Student: The target is a META domain-containing protein from Sulfitobacter: MPSHVIFAVILALTVWQPDETLRRYGAADYEWHLEMLRGTPFNARATITFPARNRIAGMAPCNSYTSTNIMPYPWIKVGPIAATRRACPDLDAEAAYFDALRAARVAVVEGDRLTLSDEDTPLLVFKARD

The starting binder is a nanobody, numbered sequentially along its chain: EVQLLESGGGEVQPGGSLRLSCAASGFTFSSYPMSWYRQAPGKQREWVSTISPRGLTGYAESVKGRFTISRDNAKNTLYLQMSSLRAEDTAVYYCAAIGYDGITPDSSLEDLVSYWGQGTLVTVKP

Predicted structure:
């Protein structure tokens, strides 16, 4: 049936598009653990990963979260953040983390360090861990 | 009315150089990240390079080291200096202004473009 051939061709073309996001530049290799937020040590737990094309996932201080990024490296634009709704003592730190993620525009991978910034100003500094 | 008008395309031998220009009007050019895209015959349009309002640049791996994006915000003009051109660089090159509208989990890079130019043809002859 000619319609099955058309669908197969469409799917094959979409699979072959190169991933030009930070995932291709080392970010997909690690779970990134936040060390600094807006120039000060971050005293709660936050992580970010890039598990699939255009996808962001991680743990914020109270909640797990997902989001998106389709910007090519070294650009980042964190899409809408979908998070679980647990209450915990670190909700203020979690809100500050999400606000910094939303503000980030540049993401640079340098070995085991991931820095998200507002072009000129570092907002989030992560280190790679296991 | 927003206009993005590309120029500087043409035919060139392999290893040659070209400089593309894109004249912008009808919007606040200095506030927009600007990109070049290209489309080879029979292929989907692909991202080439982006430059931020403050001059930070990014490149597709296939052009890194050979192409240089730049902008002159006073002249509302975007540039692409292409060197070491190869047959696979043959394409129509498009100027694009990035607006971040319409981001969804299924979005493509092109979905971020608010304004497109008409394109300029670059042909690299073997």
């Amino acid at each position: 049936m000619p319609s099955h051939v058309i669908f197969a061709v469409i799917l094959a073309l979409t699979v072959w598009q190169p991933d030009e996001t930070l995932r291709r530049y080392g970010a997909a290799d690690y779970e990134w653990h936040l060390e600094m937020l807006r120039g000060t040590p971050f005293n709660a737990r936050a992580t970010i990963t890039f598990p699939a094309r255009n996808r962001i996932a991680g743990m914020a201080p109270c909640n797990s979260y997902t989001s998106t990024n389709i910007m090519p490296y070294p650009w980042i634009k964190v899409g809408p953040i979908a998070a679980t709704r647990r209450a915990c003592p670190d909700l203020d730190a979690e809100a500050a983390y999400f606000d910094a993620l939303r503000a980030a525009r540049v993401a640079v991978v340098e070995g085991d360090r991931l820095t998200l910034s507002d072009e000129d100003t570092p907002l989030l500094v992560f280190k790679a861990r296991d | 009315e927003v206009q993005l008008l590309e120029s500087g395309g043409g035919e060139v031998q392999p290893g040659g150089s070209l400089r593309l220009s894109c004249a912008a009007s009808g919007f606040t050019f200095s506030s927009y990240p600007m990109s070049w895209y290209r489309q080879a015959p029979g292929k989907q349009r692909e991202w080439v390079s982006t430059i931020s309002p403050r001059g930070l640049t990014g490149y597709a791996e296939s052009v890194k080291g050979r192409f240089t994006i730049s902008r002159d915000n006073a002249k509302n003009t975007l540039y692409l200096q292409m060197s070491s051109l190869r047959a696979e660089d043959t394409a129509v090159y498009y100027c694009a202004a990035i607006g971040y509208d319409g981001i969804t989990p299924d979005s493509s890079l092109e979905d971020l473009v608010s304004y497109w130019g008409q394109g300029t043809l670059v042909t690299v002859k073997p």

Where do they meet?

Tutor: Mostly on target loops. The binder's CDR2 sits against target W75, V106, E119 and D120, its CDR3 covers target T68, I70, M71, P72 and K77, and its framework reaches target E20, R24 and Y25. Every structure and outcome here reflects a computed prediction of the interface, not a laboratory measurement.

Student: Call the best design so far the parent. What does the first trial give, with L56F in CDR2 and S107L in CDR3?

Tutor: The pair is expected to reduce affinity greatly. L56 rests against target W75 and V106, while S107 only grazes the target. The variant has no reliable placement. Phenylalanine may crowd the site, but neither change is isolated.

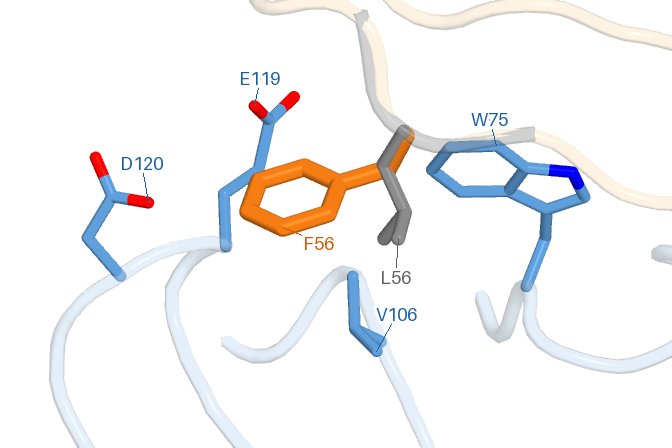
L56F overlaid on the parent's pose near target W75 and V106, with the old side chain gray, the new orange and target residues blue. Dashes in these pictures mark polar contacts in a single prediction; the text goes by what most predictions agree on, which may be fewer bonds.

Student: What about P105T in CDR3?

Tutor: That is expected to reduce affinity. Proline lies against target T68, and with threonine the binding mode is uncertain. The ring may help shape the loop.

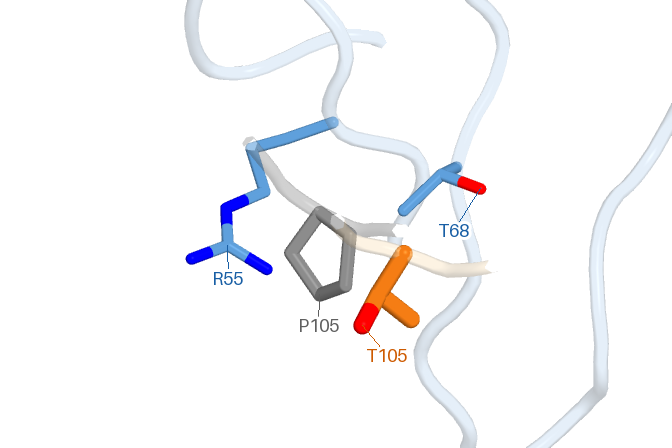
P105T beside target R55 and T68.

Student: And Y100V, also in CDR3?

Tutor: It is expected to reduce affinity sharply. Tyrosine contacts target M71 and K77, which valine may be too short to reach. No dependable complex emerges.

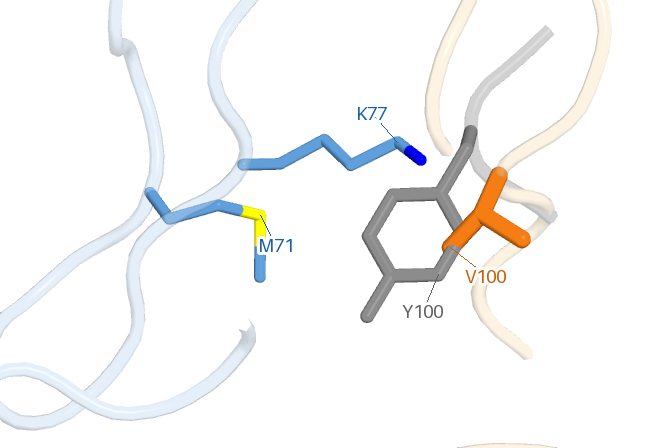
Y100V overlaid on the parent's pose near target M71 and K77.

Student: Suppose Y100V comes with R54K in CDR2?

Tutor: Affinity is expected to stay about the same, so the parent stands. Lysine keeps arginine's contact with target E119 and salt bridge to target D120, while V100 finds no stable partner. These contacts don't explain why valine is tolerated here.

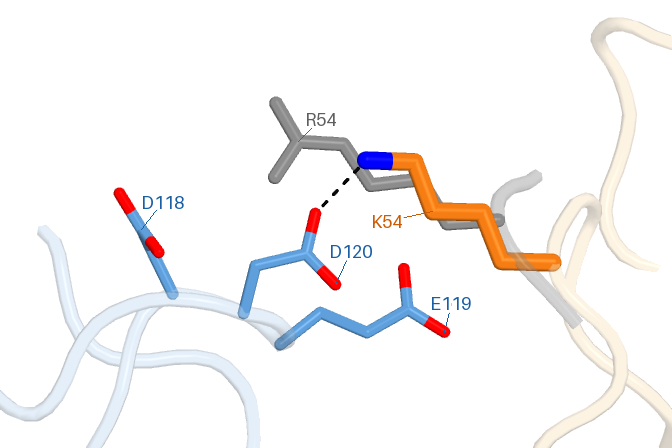
R54K beside target E119 and D120.

Student: How do T50V and I51M in CDR2 fare?

Tutor: Together they are expected to reduce affinity greatly. T50 sits against target W75, which I51 merely brushes. The variant cannot be placed reliably; the lost hydroxyl or the longer neighbor might disturb CDR2.

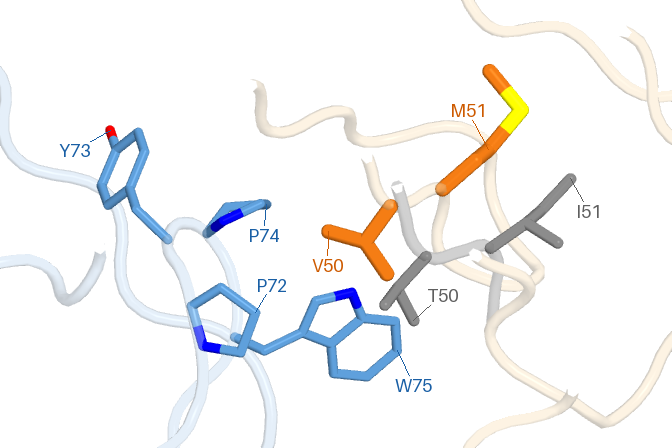
T50V and I51M near target P74 and W75.

Student: Y100M with L109W in CDR3?

Tutor: This trial is expected to reduce affinity steeply, and the docking is uncertain. Both original residues touch target M71, and L109 also meets target P72. Tryptophan may be too bulky there, though losing tyrosine could also matter.

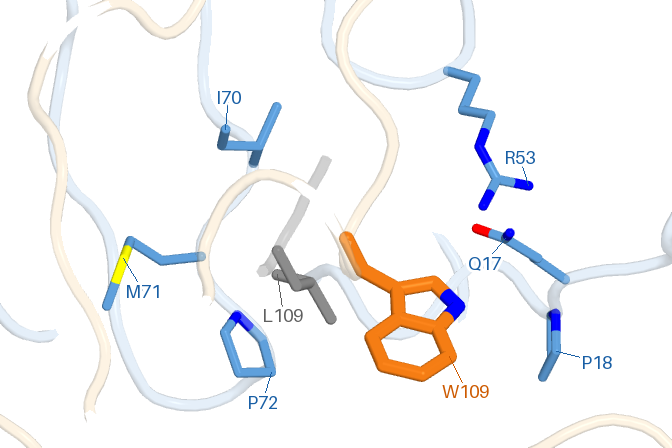
L109W near target I70, M71 and P72.

Student: What does I103R do in CDR3?

Tutor: It is expected to reduce affinity greatly. Isoleucine skims target K77, so arginine might bring like charges together, but there is no trustworthy pose to confirm that.

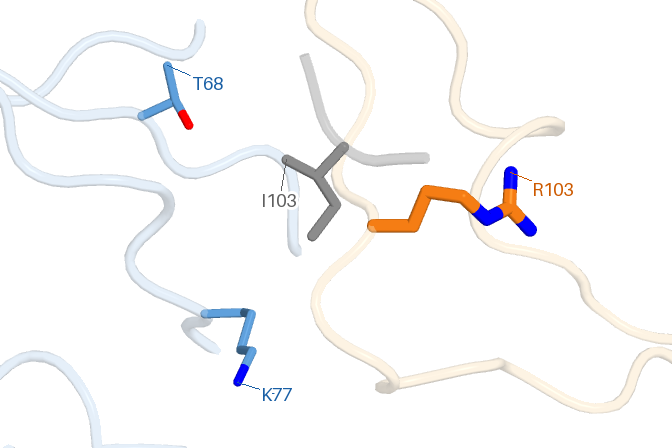
I103R overlaid on the parent's pose near target T68 and K77.

Student: And S52K in CDR2?

Tutor: Lysine is expected to reduce affinity sharply. Serine fits against target W75 and hydrogen-bonds to target E119. The variant's placement is unresolved, perhaps because a long side chain lacks room.

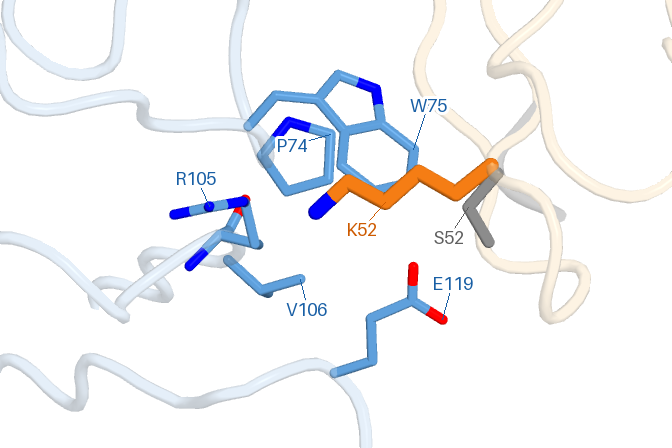
S52K overlaid on the parent's pose near target W75 and E119.

Student: What about R54K with P105N?

Tutor: This pair is expected to enhance affinity greatly, and both changes enter the parent. K54 keeps the salt bridge to target D120 but loses target E119. N105 retains proline's contact with target T68, adds one with target P80, and hydrogen-bonds to T68 and the P80 backbone. Binder I103 also settles against target K77. The amide, which can donate hydrogen bonds as proline cannot, plausibly helps, though neither change is tested alone.

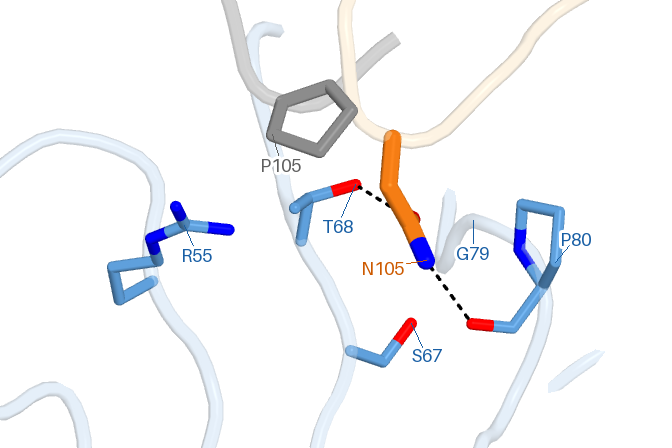
P105N beside target T68 and P80.

Student: From that parent, L56I and N105F?

Tutor: They are expected to reduce affinity greatly, leaving no convincing pose. Phenylalanine cannot form asparagine's side-chain hydrogen bonds, and isoleucine may fit target P74, W75 and V106 less well than leucine.

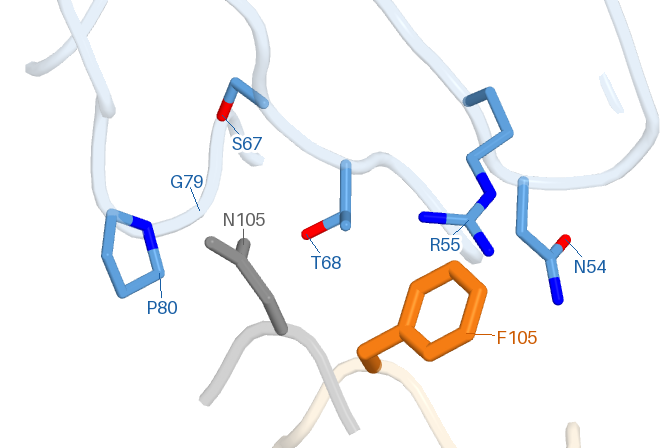
N105F beside target T68 and P80.

Student: G58L in CDR2, together with S107L?

Tutor: That combination is expected to reduce affinity. G58 lightly touches target Y73, P74 and W75, whereas L58 meets target V108 in a different pose. L107 loses serine's faint contact with target I70. Added bulk may force the shift.

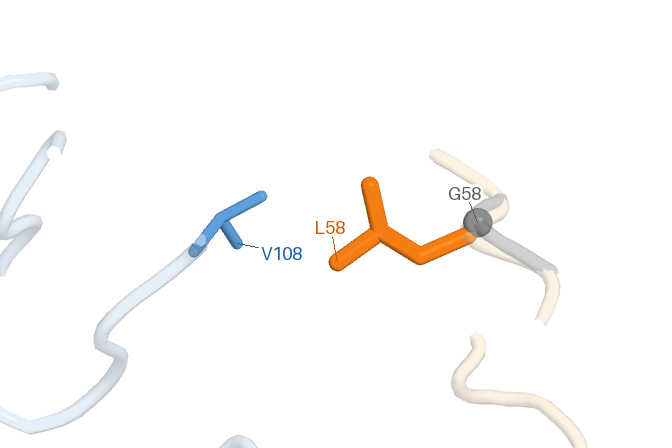
G58L near target V108, with the parent overlaid on the new pose.

Student: How about I103D and N105P?

Tutor: These are expected to reduce affinity sharply. D103 trades contact with target K77 for a salt bridge to target R102. P105 touches target P80 but loses asparagine's hydrogen bonds. The new bridge apparently cannot offset the losses.

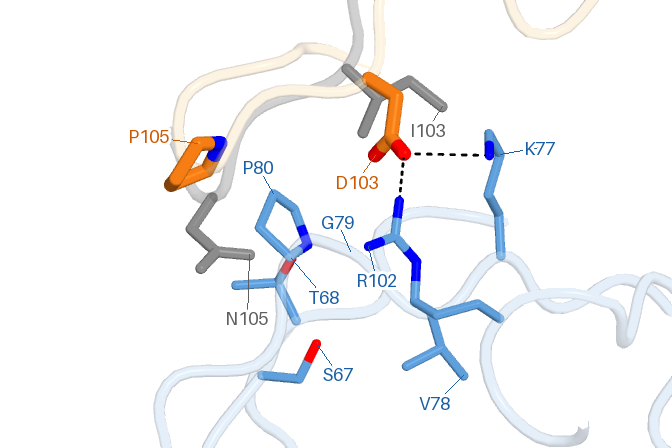
I103D and N105P near target K77, P80 and R102.

Student: Y100V with I103L?

Tutor: The pair is expected to reduce affinity greatly. Both parent residues lean on target K77, and Y100 also on target M71. The variant has no clear placement, possibly because that shared packing is disrupted.

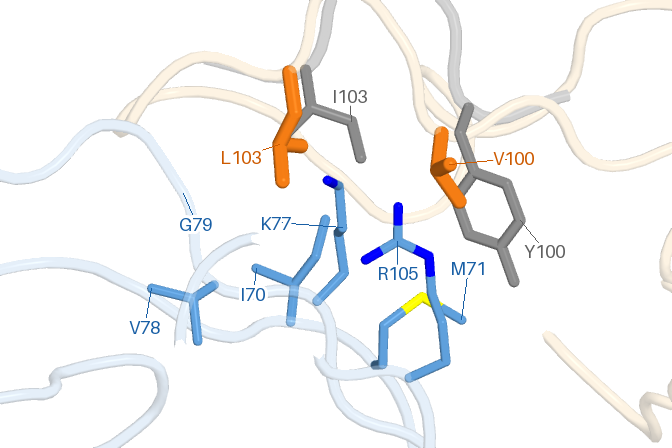
Y100V and I103L near target M71 and K77.

Student: And Y100P with D106S in CDR3?

Tutor: They too are expected to reduce affinity greatly, with the complex uncertain. D106 has no lasting target contact, while proline removes the aromatic ring lying against target M71 and K77 and may distort the loop.

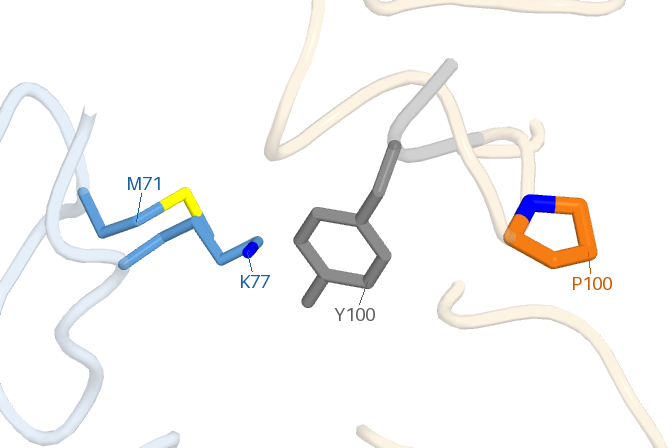
Y100P overlaid on the parent's pose near target M71 and K77.

Student: What happens with P33F in CDR1?

Tutor: It is expected to enhance affinity and is carried forward. Proline has no steady partner, but phenylalanine reaches target W75, probably covering more of its broad aromatic surface.

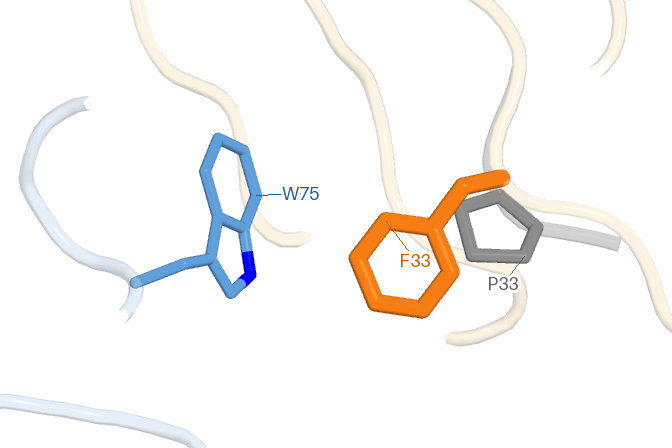
P33F beside target W75.

Student: T104D and D106P, both in CDR3?

Tutor: Together they are expected to enhance affinity, and both join the parent. T104 only grazes target T68 and P80, whereas D104 forms a salt bridge with target R102. P106 adds packing against target I70 and K77. Binder Y100 gains a backbone hydrogen bond to target K77, and binder D101 a salt bridge to target R105.

In exchange, binder I103 stops packing against target K77, and binder N105 loses its packing with target T68 and its bond to the target P80 backbone. The charge pairing and new packing may outweigh this, but neither change can be credited alone.

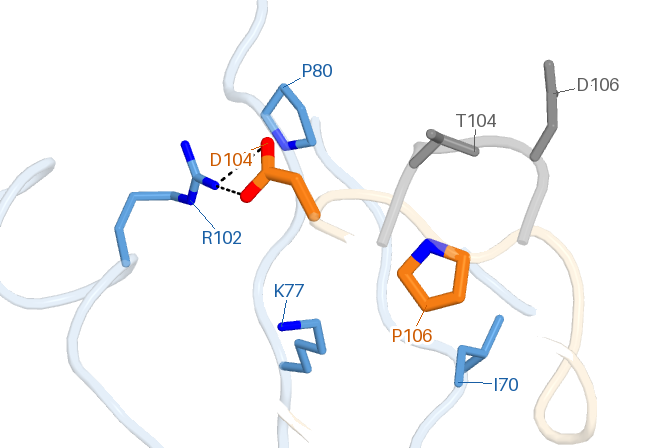
T104D and D106P near target I70, K77 and R102, with the parent overlaid on the new pose.

Student: What of F33L with Y100L?

Tutor: Expected affinity is roughly unchanged, and the parent stays. L33 still contacts target W75. L100 keeps target M71 and the backbone bond to target K77, but loses packing with target K77 and R105 and a hydrogen bond to target I76. Binder P106 also parts from target K77. Leucine may preserve enough nonpolar contact at both positions.

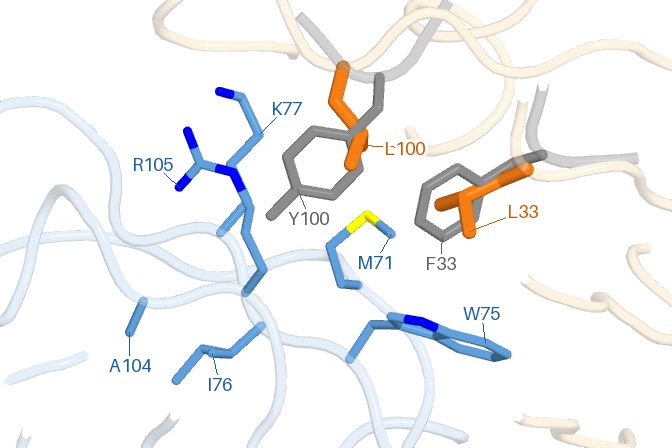
F33L and Y100L near target M71, W75 and K77.

Student: And S107G with S108M in CDR3?

Tutor: This trial is expected to reduce affinity greatly, and yields no reliable pose. Both serines only brush target I70, so the contacts don't explain the drop.

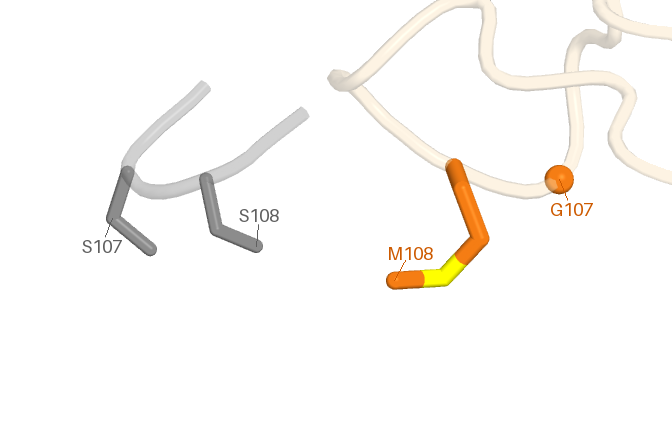
S107G and S108M overlaid on the parent's pose, with no target residue close enough to draw.

Student: Which design comes out best?

Tutor: The one carrying P33F, R54K, T104D, P105N and D106P. Its interface is confidently predicted, and the changes together are expected to enhance affinity greatly over the start: EVQLLESGGGEVQPGGSLRLSCAASGFTFSSYFMSWYRQAPGKQREWVSTISPKGLTGYAESVKGRFTISRDNAKNTLYLQMSSLRAEDTAVYYCAAIGYDGIDNPSSLEDLVSYWGQGTLVTVKP

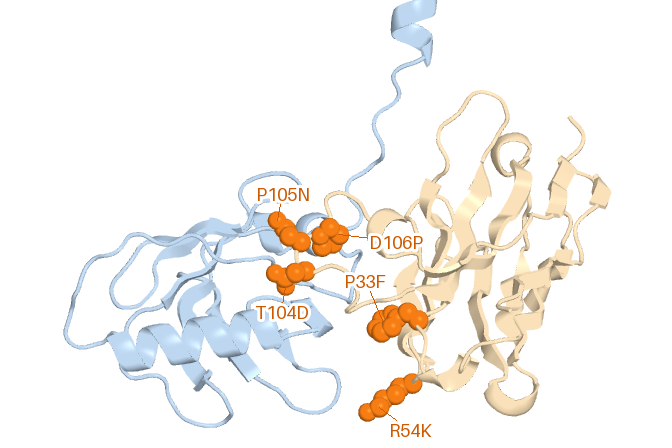
The final complex, with the target pale blue, the binder pale orange and changed side chains as orange spheres.

Student: So what does this target want from a binder?

Tutor: The predictions favor surrounding target W75 with nonpolar side chains at binder positions 33 and 56, alongside small, polar T50 and S52. They favor binder W47 and L109 against target P72, and tyrosine, or possibly leucine, at binder 100 against target M71. Around that core, they favor a positive charge at binder 54 for target D120, acidic D101 and D104 for target R105 and R102, binder N105 hydrogen-bonding to target T68, and binder P106 against target I70.

They disfavor lysine at binder 52, arginine at 103 and, in most backgrounds, valine at 100. Extra bulk at binder 56, 58, 105 or 109 and replacing serines 107 and 108 also look risky, though that evidence comes only from paired changes.